The target is the 16S rRNA (guanine(966)-N(2))-methyltransferase RsmD from a Rhodobiaceae bacterium.

Target sequence: MRVVSGKYSGKRLYSPKGRKTRPTTDRVKETLFNLLENSIKINFKDQNILDIFAGSGALGIESLSRGANFCTFVDNSHIAHTNILKNINSLKIESRCELIKTDILGIPKFIKNTLRKIDIVFADPPYKKINLIVKAIKVLSSKGWLKEKVYLVVESAKKEKLQNIEGFDLLVSREVGDSSISIYLSQ

Starting binder sequence: MKSPLEQAYKLARKALKKAGGKPYLFYIIIDEVSKKVAKENGVDADELFQKVQEKIYEKLDEE

Backbone model:
Amino acid sequence: MRVVSGKYSGKRLYSPKGRKTRPTTDRVKETLFNLLENSIKINFKDQNILDIFAGSGALGIESLSRGANFCTFVDNSHIAHTNILKNINSLKIESRCELIKTDILGIPKFIKNTLRKIDIVFADPPYKKINLIVKAIKVLSSKGWLKEKVYLVVESAKKEKLQNIEGFDLLVSREVGDSSISIYLSQ
Amino acid sequence: MKSPLEQAYKLARKALKKAGGKPYLFYIIIDEVSKKVAKENGVDADELFQKVQEKIYEKLDEE
């Protein structure tokens, strides 16, 4: 897998070995980010990113490459965090990253003094765990992570597509191969 | 006698202060300290990690 666009375009990303329930392809990433930049009109400059099922960190890193200010990576796997560390070290972007090893429902309270409240949440949940996103958003809000206006970007298997999320408006939904991409905005 | 949580928390705060409090180092430092203290006290390292991480974030917010 590679960074598709931006400052680190073409750089290879390390992936966790033999642990792919549904890999995010370069094509899916390209479509997802084209929707964000061209359909939704997001400018990544000054945006703070949260990648809540980070895995390899591909989505968060792509955002940083396209100009995002900061990315917090959340995953409950030690292997995922080791891989993310390799990637951010290889790209020399450590100063723009935070890593939190936890189940997303157990995420710690937001540190208000950092002023890095989240503009965009990426959610690519494990296979058949799509409903975990609804619970995760509630926890993130209650613990102070989210800006009042926040985008939620969901990638899922086509058969597991979420349609309604309480408190959010669906802005766009697109199917790409066996994946579905849905982008929401908080009400 | 200090609990494993208190031992690990104090060690982690000292190491974070020495490292300049950089956010990407939180994971590394908490992981290293929790494994060490867990081994010395015969407790579960993953469980200790979670408690230390929660306490670190809680206390940094208060400062």
């Amino acid at each position: 897998m590679r960074v598709v666009s931006g400052k680190y375009s073409g750089k290879r990303l390390y992936s966790p070995k033999g642990r792919k329930t549904r890999p995010t392809t370069d094509r899916v990433k390209e479509t997802l980010f084209n929707l964000l930049e061209n359909s939704i009109k997001i400018n990544f400059k000054d945006q703070n990113i949260l990648d809540i099922f980070a895995g390899s960190g591909a989505l968060g890193i792509e955002s940083l490459s396209r100009g995002a200010n900061f990315c917090t990576f959340v995953d409950n796997s030690h292997i995922a965090h080791t891989n993310i560390l390799k990637n951010i070290n290889s790209l020399k972007i450590e100063s723009r990253c935070e890593l939190i090893k936890t189940d997303i429902l157990g995420i710690p309270k937001f540190i208000k003094n950092t002023l890095r409240k989240i503009d965009i949440v990426f959610a690519d949940p494990p296979y058949k765990k799509i409903n975990l996103i609804v619970k995760a958003i509630k926890v993130l809000s209650s613990k102070g992570w989210l800006k009042e206006k926040v985008y939620l970007v969901v990638e899922s298997a086509k058969k597991e597509k979420l349609q309604n999320i309480e408190g959010f408006d669906l802005l766009v939904s697109r199917e790409v191969g066996d994946s579905s991409i849905s982008i929401y905005l908080s009400q | 006698m200090k609990s494993p949580l208190e031992q690990a928390y104090k060690l982690a705060r000292k190491a974070l202060k020495k490292a300049g409090g950089k956010p990407y180092l939180f994971y590394i430092i908490i992981d290293e300290v929790s494994k060490k203290v867990a081994k010395e006290n015969g407790v579960d390292a993953d469980e200790l990690f979670q408690k230390v991480q929660e306490k670190i974030y809680e206390k940094l917010d208060e400062e």

Nothing here was tested at the bench: the structures and the effects of each change alike are computed by a structure prediction model.

What happens at the binder's position 24 if a tyrosine loses its hydroxyl, in the change Y24F? Y24 sits on the binder's second helix. Its side chain rests against the target's E94, and its backbone hydrogen-bonds to the backbone of the target's C97.

Result: the variant is predicted to bind better than the starting design, so F24 enters the template. The backbone hydrogen bond to C97 remains, and the new ring now lies against the target's L85, I88 and L99 as well as E94. A likely reason is that phenylalanine, with no polar group on its ring, suits these nonpolar neighbors better.

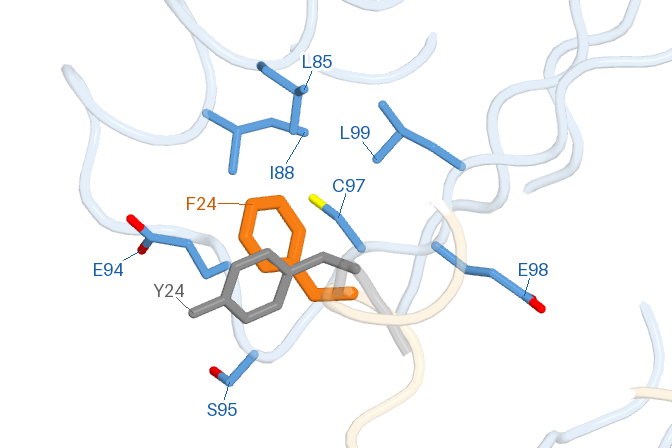
Y24F at the binder's second helix, with the old side chain in gray, the new one in orange, and target residues including L85, I88, E94 and L99 in blue. Dashes in these pictures mark polar contacts in a single prediction; the text goes by what most predictions agree on, which may be fewer bonds.

Can the binder take four changes together, F26N, Y57N, D61M and E63K? In the template, F26 makes only slight contact with the target's E98 and I111. Y57, on the third helix, hydrogen-bonds to E98 and lies against E98, I100, P108 and I111. D61 hydrogen-bonds to the backbone of the target's K112, and E63, in the end loop, just reaches N113.

Result: this variant is predicted to bind far worse, and the template stays as it is. The model no longer places the binder on the target with any confidence, so no new contacts can be read. Asparagine at 57 offers far less nonpolar surface than tyrosine, which may contribute, but four changes at once cannot be told apart.

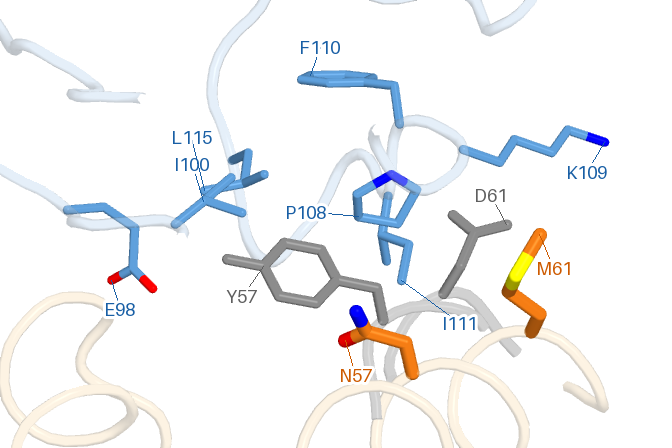
Y57N and D61M on the binder's third helix, near the target's E98, I100, P108, K109 and I111.

Does a lysine that touches nothing on the target matter? The change is K36A, on the binder's second helix, where K36 has no lasting contact with the target.

Result: predicted binding is essentially unchanged, and the template keeps K36. A36 makes no lasting contact either, which fits a position that plays no direct part in the interface.

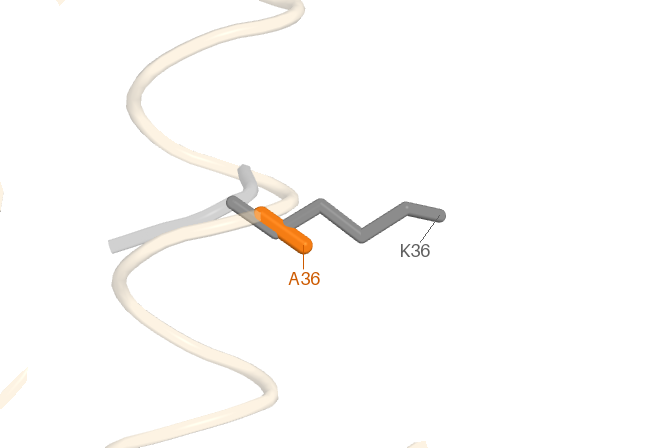
K36A on the binder's second helix, with no target residue close enough to show.

What if two of the binder's acidic residues go at once, through D31N and D61G? D31, on the second helix, lightly touches the target's H78. D61, on the third, hydrogen-bonds to the backbone of the target's K112.

Result: the pair outperforms the template in silico, and both changes are carried forward. N31 keeps the light touch on H78, while G61 gives up the hydrogen bond and only grazes the target's I111. A salt bridge between the binder's D46 and the target's K101 also disappears. The contacts therefore do not explain the gain, and the two changes cannot be credited separately.

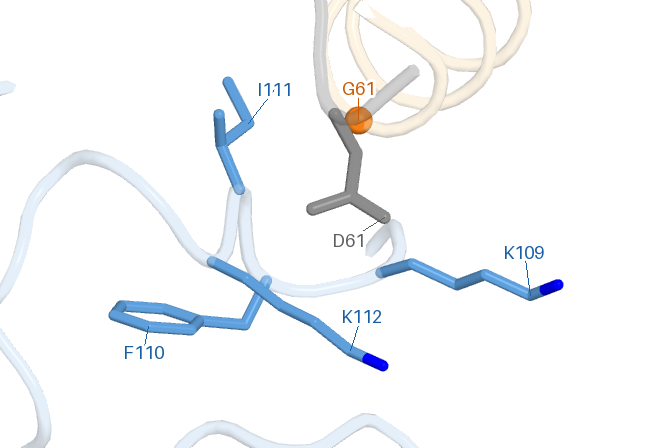
D61G on the binder's third helix, beside the target's K109, I111 and K112.

How much can one methylene group count away from the interface? The change is I30V, on the binder's second helix, where I30 makes no lasting contact with the target.

Result: predicted binding is weaker, and the template keeps I30. V30 has no lasting contact with the target either, so the contacts leave this loss unexplained.

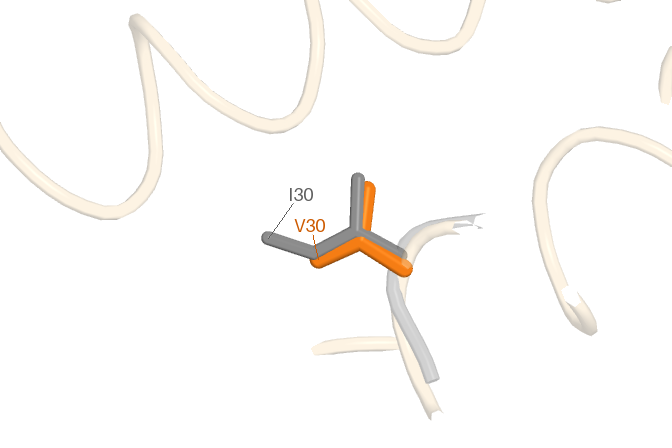
I30V on the binder's second helix, with no target residue close enough to show.

What follows from combining R13K, F24E, I30V and K36A? Three of these binder residues, R13, I30 and K36, have no lasting contact with the target. The fourth, F24, lies against the target's L85, I88, E94 and L99, and its backbone hydrogen-bonds to that of C97.

Result: the variant underperforms by a wide margin in silico, and the template is kept. Its predicted placement on the target is too uncertain to read contacts from. F24E may do much of the harm, since it would set a negative charge among nonpolar residues and near the target's own acidic E94, but the mixture does not prove it.

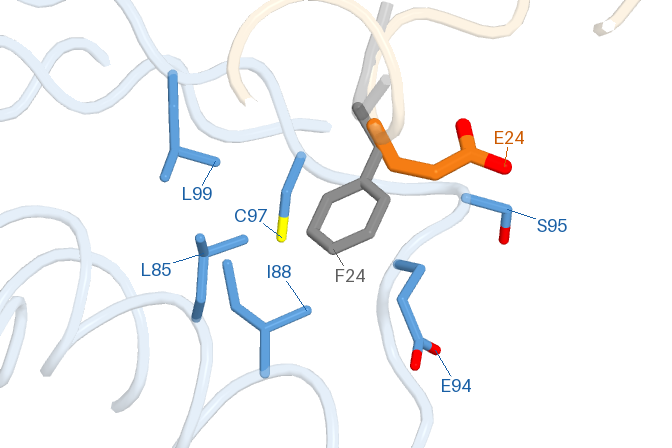
F24E, laid onto the earlier design's pose, with the target's L85, I88, E94 and L99.

Can the binder's central contacts be rebuilt with F24D, Y27F, F49Y and Q53R? F24 has the contacts just described. Y27 hydrogen-bonds to the target's H78 and lies against H78, H81, L85, L99 and K101. F49 covers H78 and K101, and the side chain of Q53 hydrogen-bonds to the backbone of K101.

Result: predicted binding is far weaker, and none of the four is adopted. The model finds no dependable placement for this binder. The acidic side chain at 24 is again a plausible problem beside L85, I88 and L99, though the other three changes may share the blame.

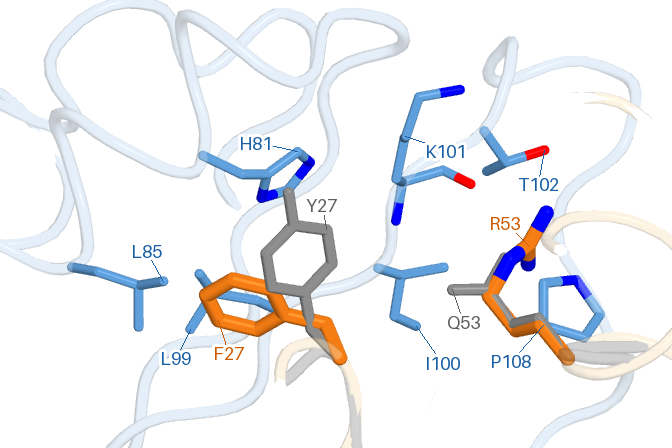
Y27F and Q53R, laid onto the earlier design's pose, with the target's H81, L85, L99, K101 and T102.

Would another mostly nonpolar set do, with F26I, Y27L, N31D and F49Y? F26 barely meets the target's E98 and I111, and N31 only brushes H78. Y27 has its hydrogen bond to H78 and its broad packing, and F49 lies on H78 and K101. N31D restores the starting residue.

Result: this variant, too, is predicted to bind far worse, and the template does not move. The predicted pose is again unreliable. Leucine cannot form the hydrogen bond that Y27 makes to H78, which may be part of the cost, but the set does not isolate it.

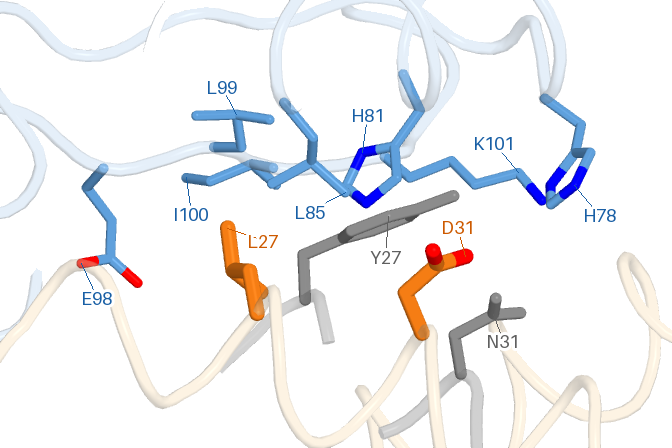
Y27L and N31D on the binder's second helix, near the target's H78, H81, L85, L99 and K101.

Does more bulk help, in the form of F26W, I28F, Y57W and G61I? I28 lies against the target's L85. F26 and G61 make only slight contacts, the first with E98 and I111, the second with I111. Y57 hydrogen-bonds to E98 and packs on E98, I100, P108 and I111.

Result: the variant falls far short of the template in predicted binding, and the template stands. Here the contacts can be read, and several are new: W26 reaches the target's T114, W57 reaches L115 and hydrogen-bonds to the backbone of K109, and I61 covers K109 and I111. F28 stays on L85. What is missing is the link from 57 to E98, so added contact area may not make up for a lost polar partner.

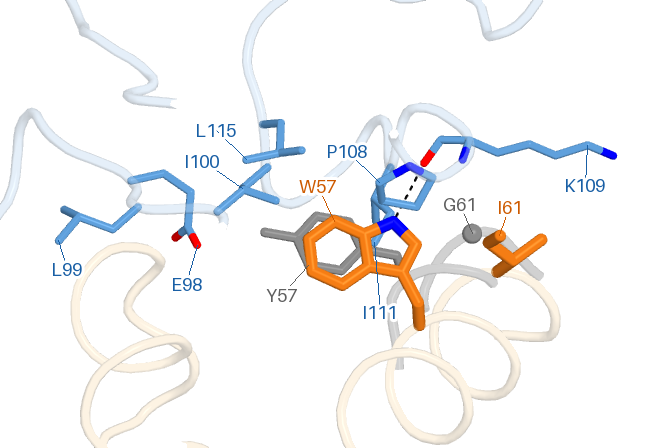
Y57W and G61I on the binder's third helix, with the target's E98, I100, P108, K109, I111 and L115.

Is leucine's full length needed at the binder's position 60? The change is L60V, near the end of the third helix, where L60 packs on the target's I111.

Result: predicted binding is about the same, and the template keeps L60. V60 still lies against I111, so either nonpolar side chain appears to serve here.

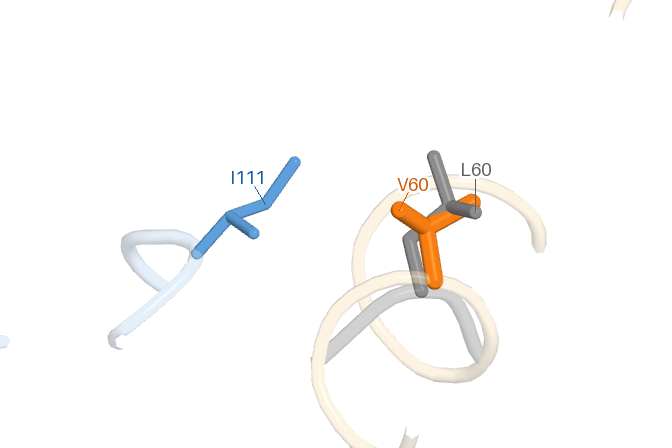
L60V on the binder's third helix, beside the target's I111.

What does Y57W do on its own? Y57 hydrogen-bonds to the target's E98 and packs on E98, I100, P108 and I111.

Result: this single change is predicted to bind far worse, and Y57 stays in the template. W57 keeps I100, P108 and I111 and adds L115, but its contacts with E98 are gone. Elsewhere, the binder's F26 now meets the target's T114, and Q50 loses its hydrogen bond to the backbone of K101. Tryptophan is larger than tyrosine and has no hydroxyl, so it probably cannot replace tyrosine's pairing with E98.

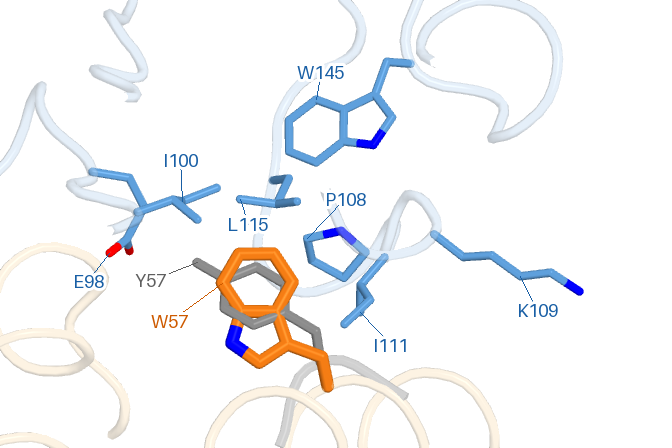
Y57W alone, with the target's E98, I100, P108, K109, I111 and L115.

How does the interface respond to smaller or charged side chains, through F24V, Y27S, F49S and Q53E? In the template, F24 and Y27 cover the nonpolar patch around the target's L85 and L99, F49 lies on H78 and K101, and Q53 hydrogen-bonds to the backbone of K101.

Result: predicted binding drops far below the template's, and nothing is carried forward. No trustworthy placement emerges. Three of the four changes shrink a side chain that packs on the target, so lost contact surface is a reasonable suspicion, without showing which change matters most.

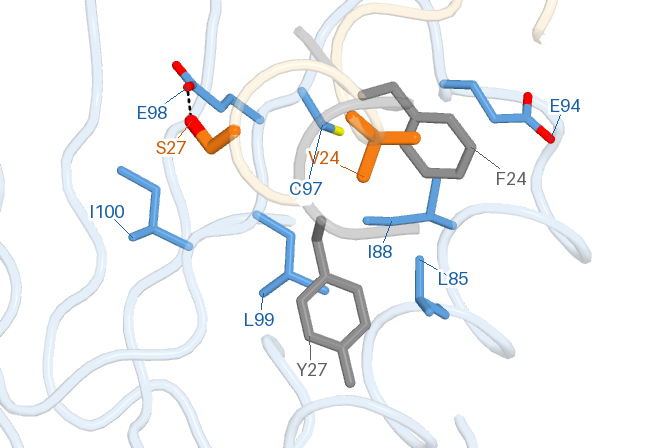
F24V and Y27S on the binder's second helix, near the target's L85, I88, E94, L99 and I100.

Can leucine stand in for two aromatic residues, in F26L and Y57L? F26 touches the target's E98 and I111 only slightly, while Y57 has its hydrogen bond to E98 and its packing on E98, I100, P108 and I111.

Result: the pair is predicted to bind far worse, and the template is unchanged. L26 now packs on E98, but L57 keeps only P108 and I111. Leucine is nonpolar and cannot hydrogen-bond to E98 through its side chain, a likely part of the loss, although F26L may also contribute.

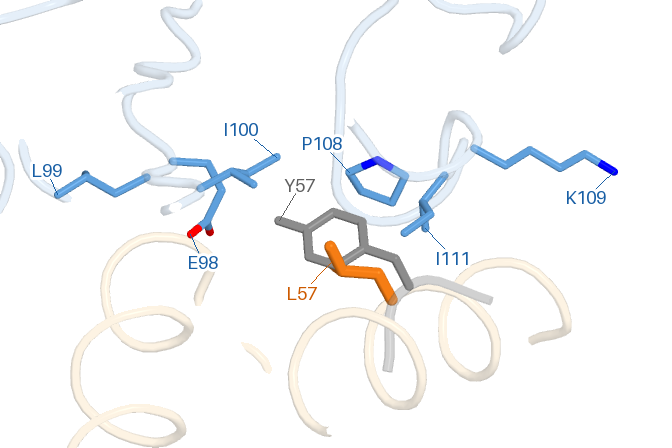
Y57L on the binder's third helix, with the target's E98, I100, P108 and I111.

If the side chain at 57 stays polar but becomes small, is that enough? The change is Y57N alone, replacing a tyrosine that both hydrogen-bonds to the target's E98 and packs on its neighbors I100, P108 and I111.

Result: the variant underperforms heavily in silico, and the template keeps Y57. The model cannot settle on a placement. Asparagine is polar but has no aromatic ring, which suggests that polarity without tyrosine's nonpolar surface is not sufficient.

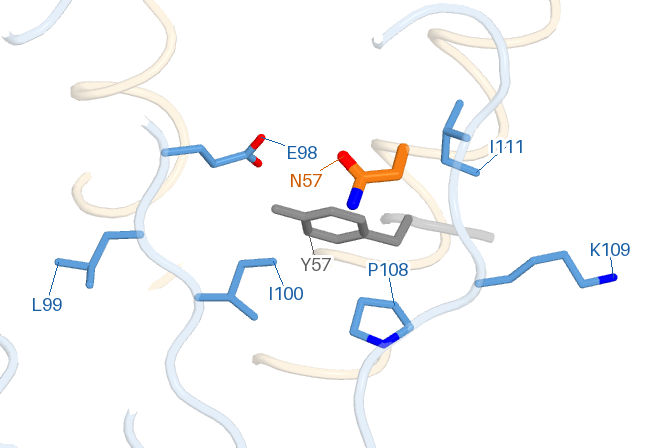
Y57N alone, near the target's E98, I100, P108, K109 and I111.

Is a small side chain with a hydroxyl enough at the binder's position 27? The change is Y27T. Y27 hydrogen-bonds to the target's H78 and packs on H78, H81, L85, L99 and K101.

Result: predicted binding is far weaker, and Y27 remains. T27 hydrogen-bonds to the backbone of the target's L99, but the former packing is gone. Threonine is probably too small to cover what the tyrosine ring covers.

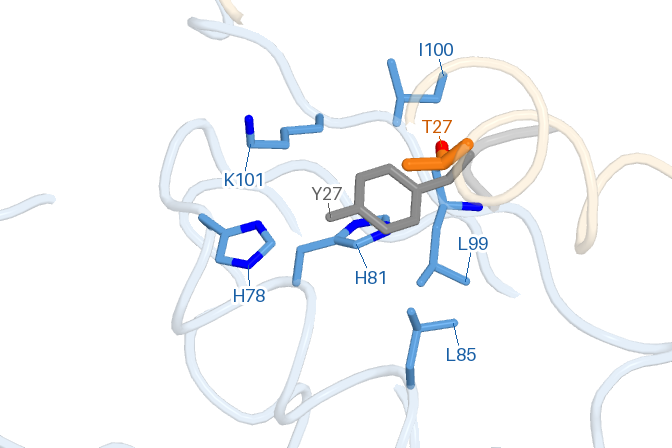
Y27T on the binder's second helix, with the target's H78, H81, L85, L99 and K101.

Can changes away from the target alter the outcome? This variant combines K10R and A19Q on the binder's first helix, G21L in the loop that follows, and E32K on the second helix. None of the four original residues has a lasting contact with the target.

Result: the variant is predicted to bind better, and all four changes join the template. The new residues have no lasting contact with the target either, so the contacts do not explain the gain, and it belongs to the group as a whole.

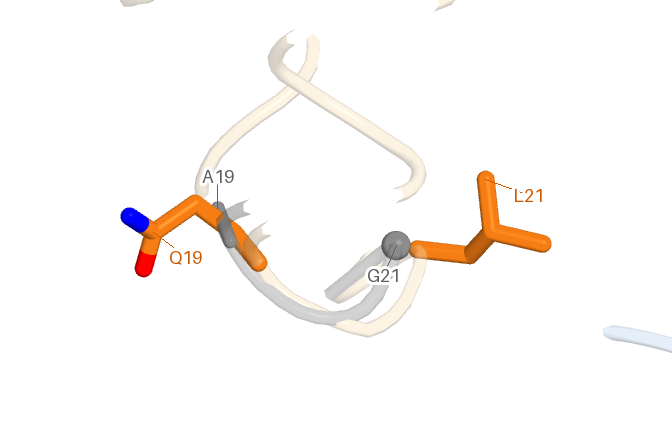
A19Q and G21L, with no target residue close enough to show.

The best design overall is this last template, which carries Y24F, D31N, D61G, K10R, A19Q, G21L and E32K and is predicted to bind far better than the start.

Final binder sequence: MKSPLEQAYRLARKALKKQGLKPFLFYIIINKVSKKVAKENGVDADELFQKVQEKIYEKLGEE

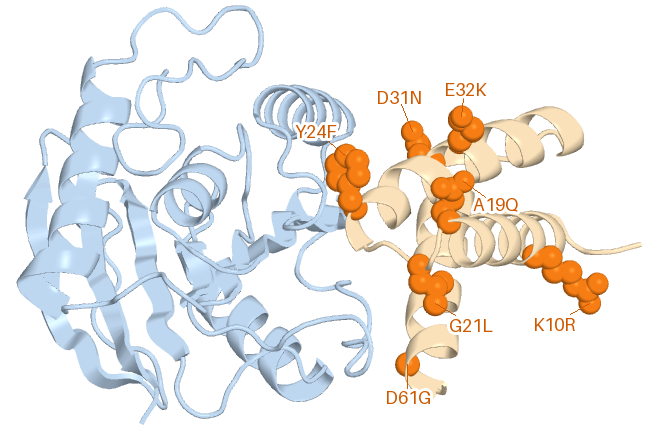
The whole final complex, with the target in pale blue, the binder in pale orange, and the side chains that differ from the start as orange spheres.

For this target, the predictions favor a binder whose second and third helices carry the interface. At position 24 they favor phenylalanine, a nonpolar ring against the target's L85, I88 and L99. Acidic residues and valine there appear only in failing groups, so the case against them is suggestive. At 27 they favor tyrosine, which joins broad packing to a hydrogen bond with H78; threonine alone is costly, and phenylalanine, leucine and serine fail only in company. At 57 they again favor tyrosine, which pairs with E98 while covering I100, P108 and I111. Tryptophan and asparagine each fail there alone, and leucine fails alongside F26L.

Position 60 needs a modest nonpolar side chain against I111, and leucine and valine serve equally. F49, Q50 and Q53 all meet K101 in the final model and are sensibly kept, though no change isolates their worth. At 61, the aspartate's hydrogen bond seems dispensable when D31N is also present.

Residues that never touch the target still deserve care: I30V weakens predicted binding, K36A leaves it level, and the last group of four improves it. What to avoid, on these predictions, is trading away the tyrosines at 27 and 57, or assuming that more bulk or more contacts will mean stronger binding.